# Fitting a nanobody to a DUF433 protein

A tryptophan, set in a helix beside a phenylalanine, is the most distinctive residue of the site considered here. The target is a DUF433 domain-containing protein from Acidobacteriota, and the binder is a nanobody (VHH). All structures and outcomes below come from computation, and none has been measured in the laboratory.

Target sequence: MASLDWTQCPAVESVPGKRSGAWVFRDTRTPVSVVFENLEAGATISEVMEWFHLSHEQVTAVLEFAARSLDAPPGMQAPALAVDAHTLR

Starting nanobody: QVQLVESGGGVVQPGRSLRLSCAASGFTLEFYVTGWYRQAPGKQRELVAYIGPGSGSTRYADSVKGRFTISRDNSKNTMYLQMNSLKPEDTAVYYCARISIKYDGRNYWGQGTQVTVSS

Here is the predicted structure of the unmutated complex.
Amino acid sequence: MASLDWTQCPAVESVPGKRSGAWVFRDTRTPVSVVFENLEAGATISEVMEWFHLSHEQVTAVLEFAARSLDAPPGMQAPALAVDAHTLR
Amino acid sequence: QVQLVESGGGVVQPGRSLRLSCAASGFTLEFYVTGWYRQAPGKQRELVAYIGPGSGSTRYADSVKGRFTISRDNSKNTMYLQMNSLKPEDTAVYYCARISIKYDGRNYWGQGTQVTVSS
């Protein structure tokens, strides 16, 4: 079962001392989980963007990352992760 | 372990004011739609006011518009309802809630605080 490795999502960060290290959108204090929770509760993407001052790109980046992580092929490609350590952080 | 605890209810005379507080724990108020409902004896629970996440747009039931003000103090994770010009028909148990926009039955509720307006 694939698990979400948020270190591979460039739109988010985990910083000690910011929301106790919870995953937040990069350069914000907004937890990624809050976006998912409000969408589940019936908010639209436009409402989430307005409420939390997020761009369309930020919201779709986490949605696309989650979707790709669920579709990850067997034997995930480690060489791409090595490039990510240098270029994607 | 989402918790909401109301306080500030009591017995007041018509025309007076009362301020309700709702202390939240287990979640950050400013990230969710939150608000106040009330239930008078023999009546269905009704929405009184809500405040949205972030900048906090507000909405009020017609019966309280102009008299009640919802607000939030993010530093205390506490929501308030300022009730001015109280009338006997405002008598009810007041509940604070974290509101599910789509699913009414999935609201998180406080235990309620009684407000009684009588001479």

Residues are numbered sequentially along each chain, without an antibody numbering scheme. Every change is made in the binder. Each variant is built on, and compared with, the best design so far, called the reference. The first reference is the starting nanobody, which cannot be placed on the target with confidence.

## 1. Position 31

The first variant changes F to L at position 31, in CDR1, and ranks about the same as the reference. Neither design has a reliable binding mode, so there are no contacts to compare. F31 stays.

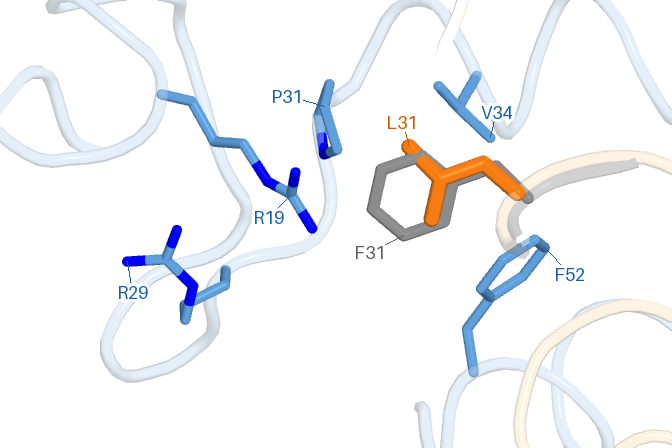
F to L at position 31, with the old side chain in gray, the new one in orange, and target R19, P31, V34 and F52 in blue. These views use one predicted model apiece and draw its polar contacts as dashes; the text follows the consensus of the predictions, so the two can differ.

## 2. Position 100

With S to N at position 100, in CDR3, computed binding goes up. The nanobody now takes a defined position, with N100 against target A41. The longer side chain may reach a surface that serine cannot, though there is no trustworthy earlier structure to check this against. This variant becomes the reference.

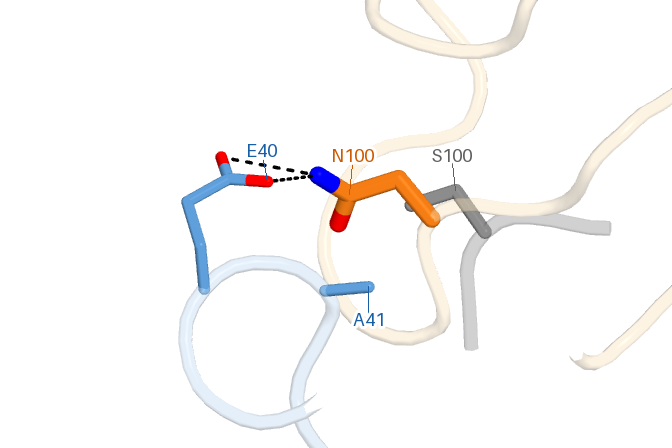
S to N at position 100, with target E40 and A41.

## 3. Position 98

Changing R to H at position 98, in CDR3, is expected to hurt. Arginine only grazes target E37, yet with histidine the whole placement becomes uncertain. So faint a contact does not explain the loss, and R98 may instead help shape its own loop.

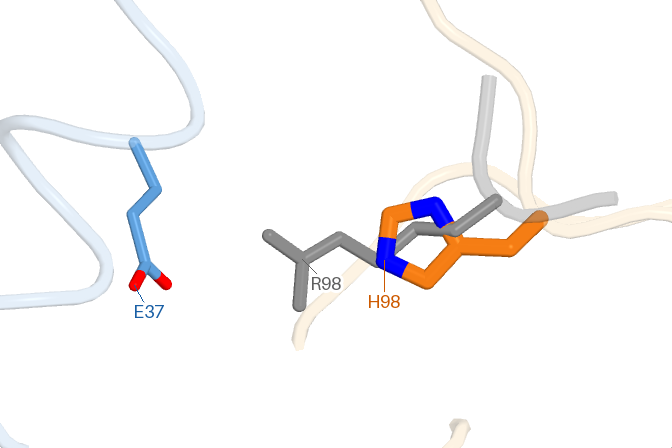
R to H at position 98, with target E37.

## 4. Position 31

The variant with F to V at position 31 ranks far lower. In the reference, the ring lies against target R19, P31, V34 and F52, while the residue's backbone hydrogen-bonds to target N38. Valine leaves no dependable binding mode. Short, branched and uncharged, it probably gives up much of that packing and offers nothing in exchange.

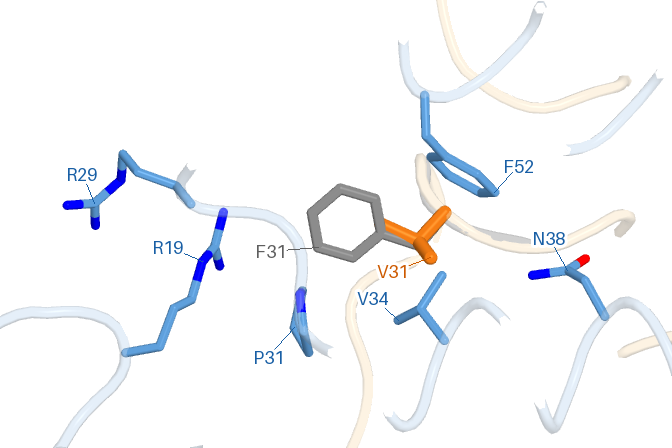
F to V at position 31, laid onto the earlier design's pose, with target R19, P31, V34, N38 and F52.

## 5. Positions 53 and 98

Two changes come together, P to Y at position 53 in CDR2 and R to T at position 98, and computed binding goes down sharply. Beforehand, P53 rests on target W51 and F52, and R98 brushes target E37. Afterwards, the nanobody cannot be reliably placed. Tyrosine may crowd the aromatic pair, or threonine may unsettle CDR3, but this variant cannot separate the two.

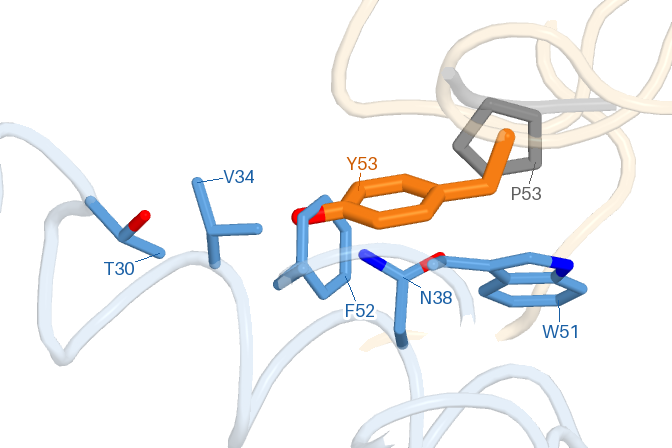
P to Y at position 53, laid onto the earlier design's pose, with target V34, N38, W51 and F52.

## 6. Position 98

R to P at position 98 is predicted to weaken binding greatly. Again, replacing a residue that hardly meets target E37 leaves the complex uncertain. Together with the histidine result, this suggests a structural role for R98, and proline's restricted backbone may disturb the loop further.

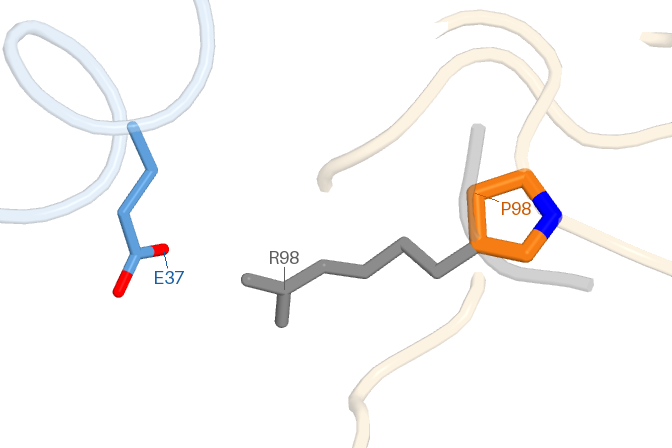
R to P at position 98, with target E37.

## 7. Position 101

A change of I to R at position 101, in CDR3, ranks far better. Isoleucine contacts target G42 and A43 and makes a backbone-to-backbone hydrogen bond with target A41. Arginine keeps that bond, adds one to the backbone of G42, and forms a salt bridge with target E47. Its long, positive side chain appears well matched to a loop with an acidic residue close by. R101 is carried forward.

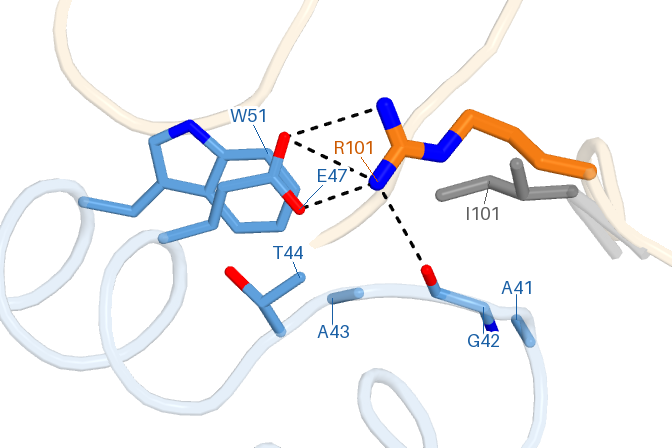
I to R at position 101, with target A41, G42, A43 and E47.

## 8. Position 106

Computed binding holds about level with R to K at position 106, in CDR3. Both residues form a salt bridge with target E40, so the exchange preserves the chemistry without showing how much the bridge matters. The reference keeps R106.

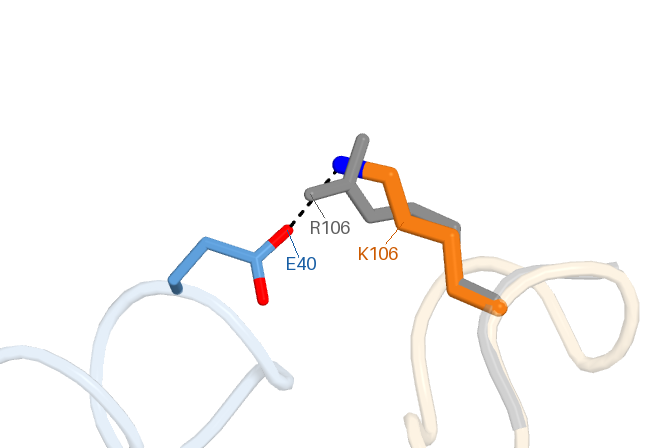
R to K at position 106, with target E40.

## 9. Position 32

Y to W at position 32, in CDR1, is expected to hurt considerably. Tyrosine both lies against target E37 and hydrogen-bonds to it, whereas tryptophan keeps only the packing. The missing bond is one possible cause, and a poor fit of the larger ring is another.

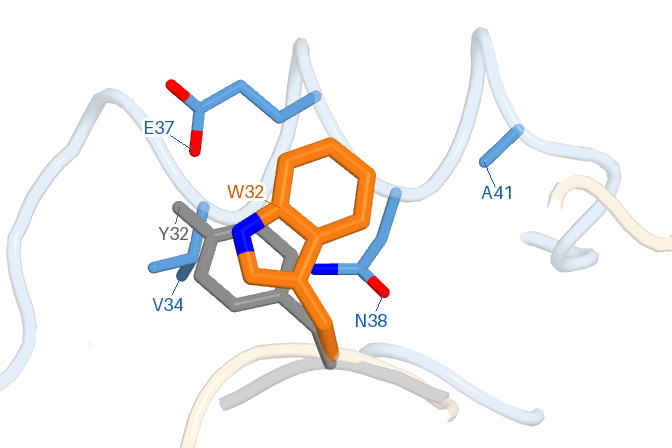
Y to W at position 32, with target V34, E37, N38 and A41.

## 10. Position 101

With R to Y at position 101, the design ranks far worse. Tyrosine retains the backbone bond to target A41 and rests against G42, but loses the hydrogen bond to G42 and the salt bridge to E47. Like isoleucine, it offers bulk without charge, which suggests that charge is much of arginine's advantage.

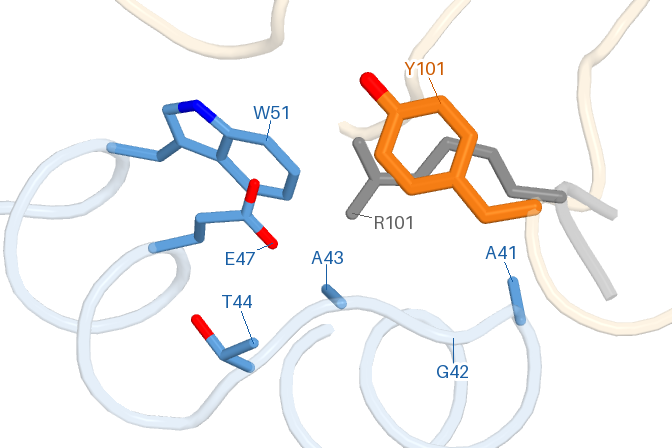
R to Y at position 101, with target A41, G42 and E47.

## 11. Positions 100 and 101

Combining N to I at position 100 with R to Y at position 101 sends computed binding far down. In the reference, N100 touches target A41 and hydrogen-bonds to E40, while R101 engages target A41, G42 and E47. The variant has no convincing placement. Since tyrosine alone preserves one, isoleucine may add to the disruption, although it is not tested by itself.

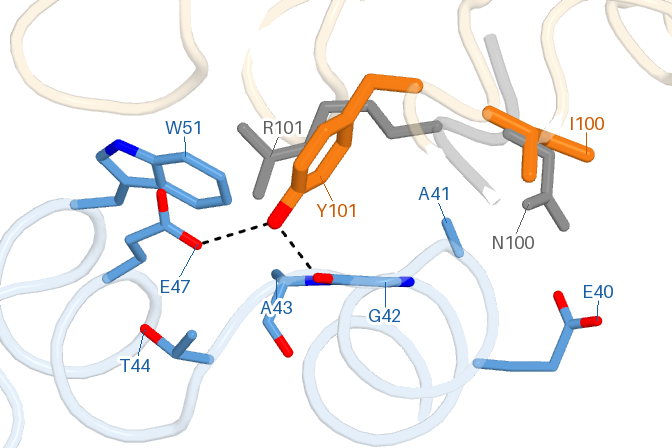
N to I at position 100 and R to Y at position 101, with target E40, A41, G42 and E47.

## 12. Position 52

G to L at position 52, in CDR2, is predicted to strengthen binding. Glycine makes no consistent contact, while leucine reaches target W51. Covering part of that broad ring with a hydrophobic side chain plausibly explains the gain, which comes even though binder R101 loses its hydrogen bond to target G42. L52 joins the reference.

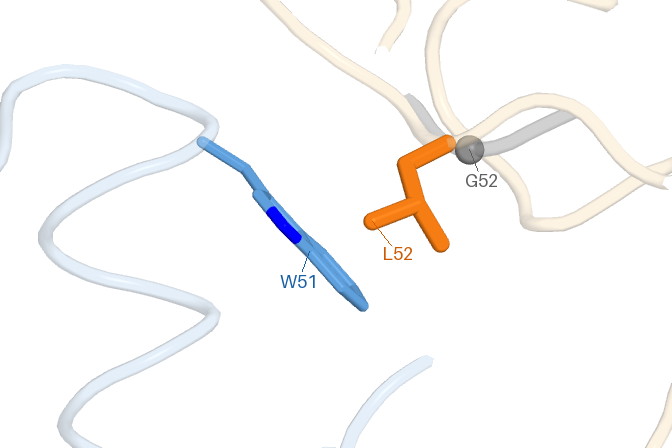
G to L at position 52, with target W51.

## 13. Positions 53 and 102

This variant pairs P to V at position 53 with K to H at position 102, in CDR3, and ranks lower. Valine, like proline, contacts target W51 and F52, but binder L52 loses its contact with W51. Histidine keeps lysine's contact with target G42, adding packing against A41 and a hydrogen bond to the E40 backbone. Binder R101 also comes to rest on G42.

Added contacts therefore do not guarantee a higher rank. Looser packing around W51 may outweigh them, but neither change is isolated.

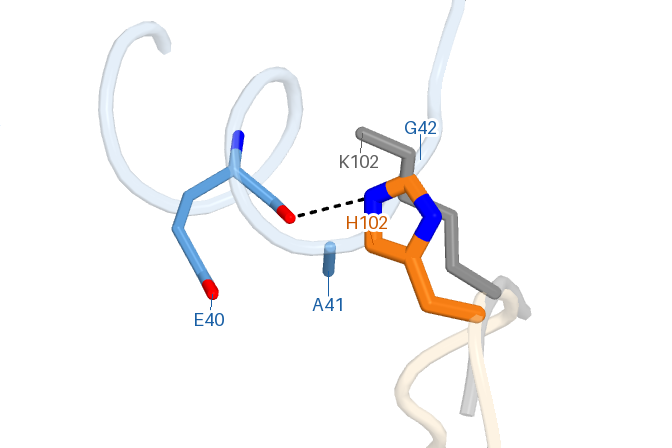
K to H at position 102, with target E40, A41 and G42.

## 14. Position 106

R to N at position 106 leaves the ranking essentially unchanged. The salt bridge to target E40 gives way to a marginal contact, while binder K102 gains a hydrogen bond to the E40 backbone and packing against target A41. Either these compensate or the bridge contributes little.

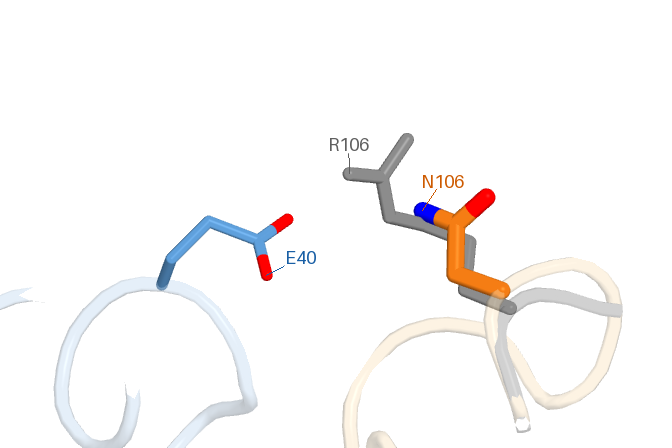
R to N at position 106, with target E40.

## 15. Position 106

Changing R to H at position 106 is expected neither to help nor to hurt. Histidine scarcely reaches target E40, and this time no contacts appear elsewhere to replace the salt bridge. The simpler reading is that the bridge is dispensable. The reference still carries R106.

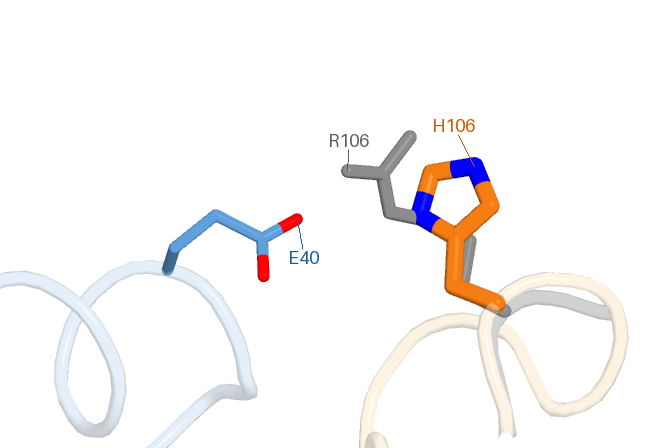
R to H at position 106, with target E40.

## 16. Positions 28 and 31

With T to L at position 28 and F to D at position 31, both in CDR1, the variant ranks higher. Leucine lies against target R19, which threonine only skims. Aspartate gives up phenylalanine's contacts with target P31 and F52, but forms a salt bridge with R19 and keeps the V34 contact and the backbone bond to N38. Elsewhere, binder Y32 gains contact with V34, and R101 recovers its bond to target G42.

An arginine offers both a hydrocarbon stem and a charged tip, and this pair seems suited to both. Unlike valine, aspartate supplies a new interaction in place of the ring. Neither change can be credited alone, and both are carried forward.

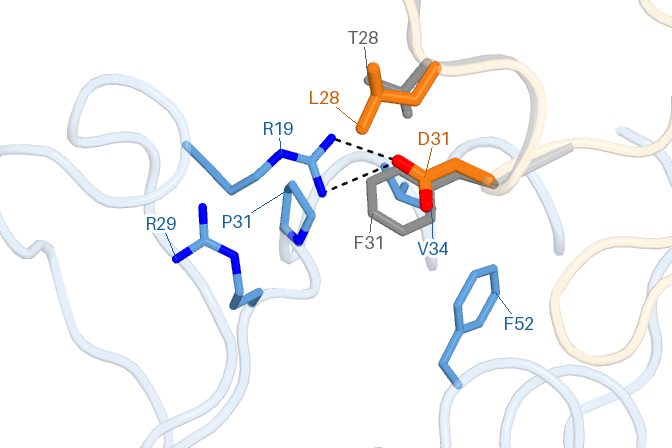
T to L at position 28 and F to D at position 31, with target R19, P31, V34 and F52.

## 17. Position 100

Computed binding stays about the same with N to D at position 100. Packing against target A41 remains, but the hydrogen bond to E40 is replaced by a close approach of two negative charges. Binder K102 gains a bond to the E40 backbone and contact with A41, while R101 loses its bond to target G42. These shifts may roughly cancel, and N100 is retained.

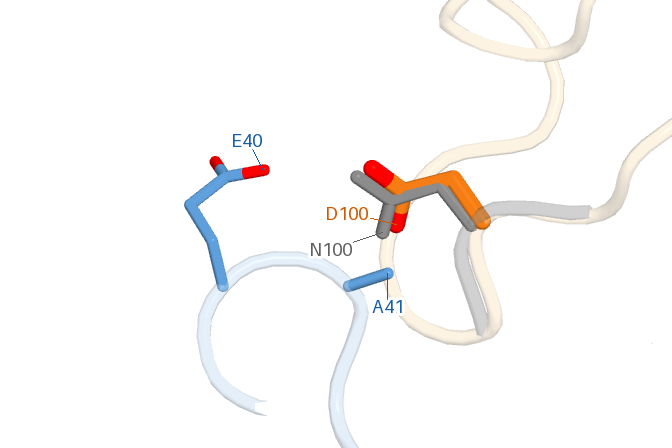
N to D at position 100, with target E40 and A41.

## 18. Positions 32 and 106

Y to F at position 32, together with R to L at position 106, ranks about level with the reference. Phenylalanine loses the hydrogen bond to target E37 but still contacts V34 and E37, and now N38 too. Leucine cannot form a salt bridge with target E40 and hardly touches it. Binder R98 gains a salt bridge with E37, while R101 loses its bond to target G42.

Compensation is possible, but the result hints that tryptophan's problem at position 32 is size more than the missing bond. Neither change is kept.

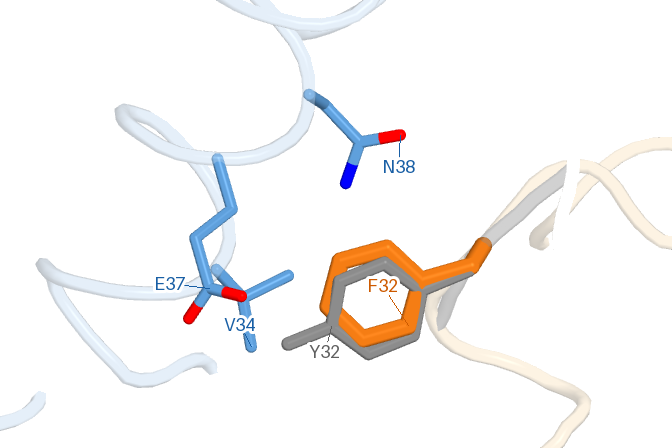
Y to F at position 32, with target V34, E37 and N38.

## 19. Position 53

P to D at position 53 is predicted to weaken binding severely. Proline sits against target W51 and F52, whereas aspartate leaves no credible arrangement of the complex. A negative charge is probably costly to bury against these rings, and the loop may also miss proline's rigidity.

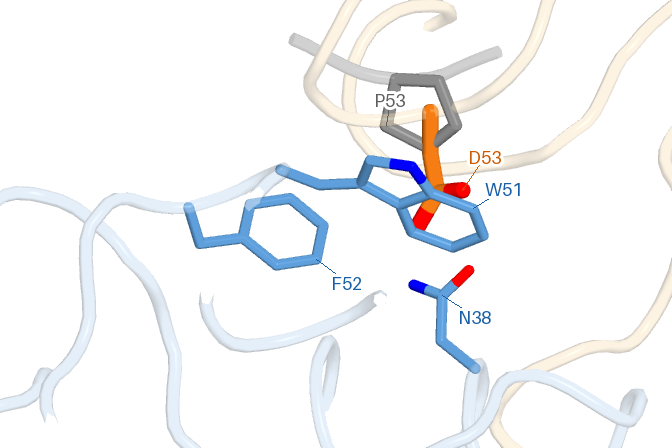
P to D at position 53, laid onto the earlier design's pose, with target N38, W51 and F52.

## What this target wants

The best design overall is variant 16, which ranks far better than the start and has a confidently predicted interface. It carries T to L at position 28, F to D at position 31, G to L at position 52, S to N at position 100 and I to R at position 101.

Final nanobody: QVQLVESGGGVVQPGRSLRLSCAASGFLLEDYVTGWYRQAPGKQRELVAYILPGSGSTRYADSVKGRFTISRDNSKNTMYLQMNSLKPEDTAVYYCARINRKYDGRNYWGQGTQVTVSS

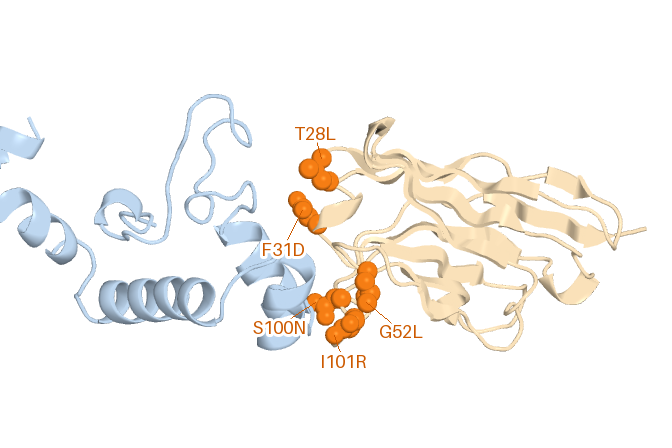
The whole final complex, with the target in pale blue, the binder in pale orange and the side chains that differ from the start as orange spheres.

In CDR1, the predictions favor leucine at 28 and aspartate at 31 as a pair around target R19, with the backbone of 31 bonded to target N38. Position 32 suits a single aromatic ring against target V34 and E37.

Target W51 and F52 call for nonpolar partners in the models. Binder V33 and L52 cover the tryptophan, and P53 meets both rings.

In CDR3, the clearest predicted preference is arginine at 101, reaching target E47 while its backbone bonds to A41. Position 100 suits asparagine or aspartate against A41. Position 106 is permissive, despite its salt bridge to target E40.

The predictions argue against valine at 31, tryptophan at 32, a negative charge at 53 and uncharged bulk at 101. They also favor leaving binder P53 and R98 alone: every variant that replaces either ranks lower, even though R98 makes little direct contact with the target.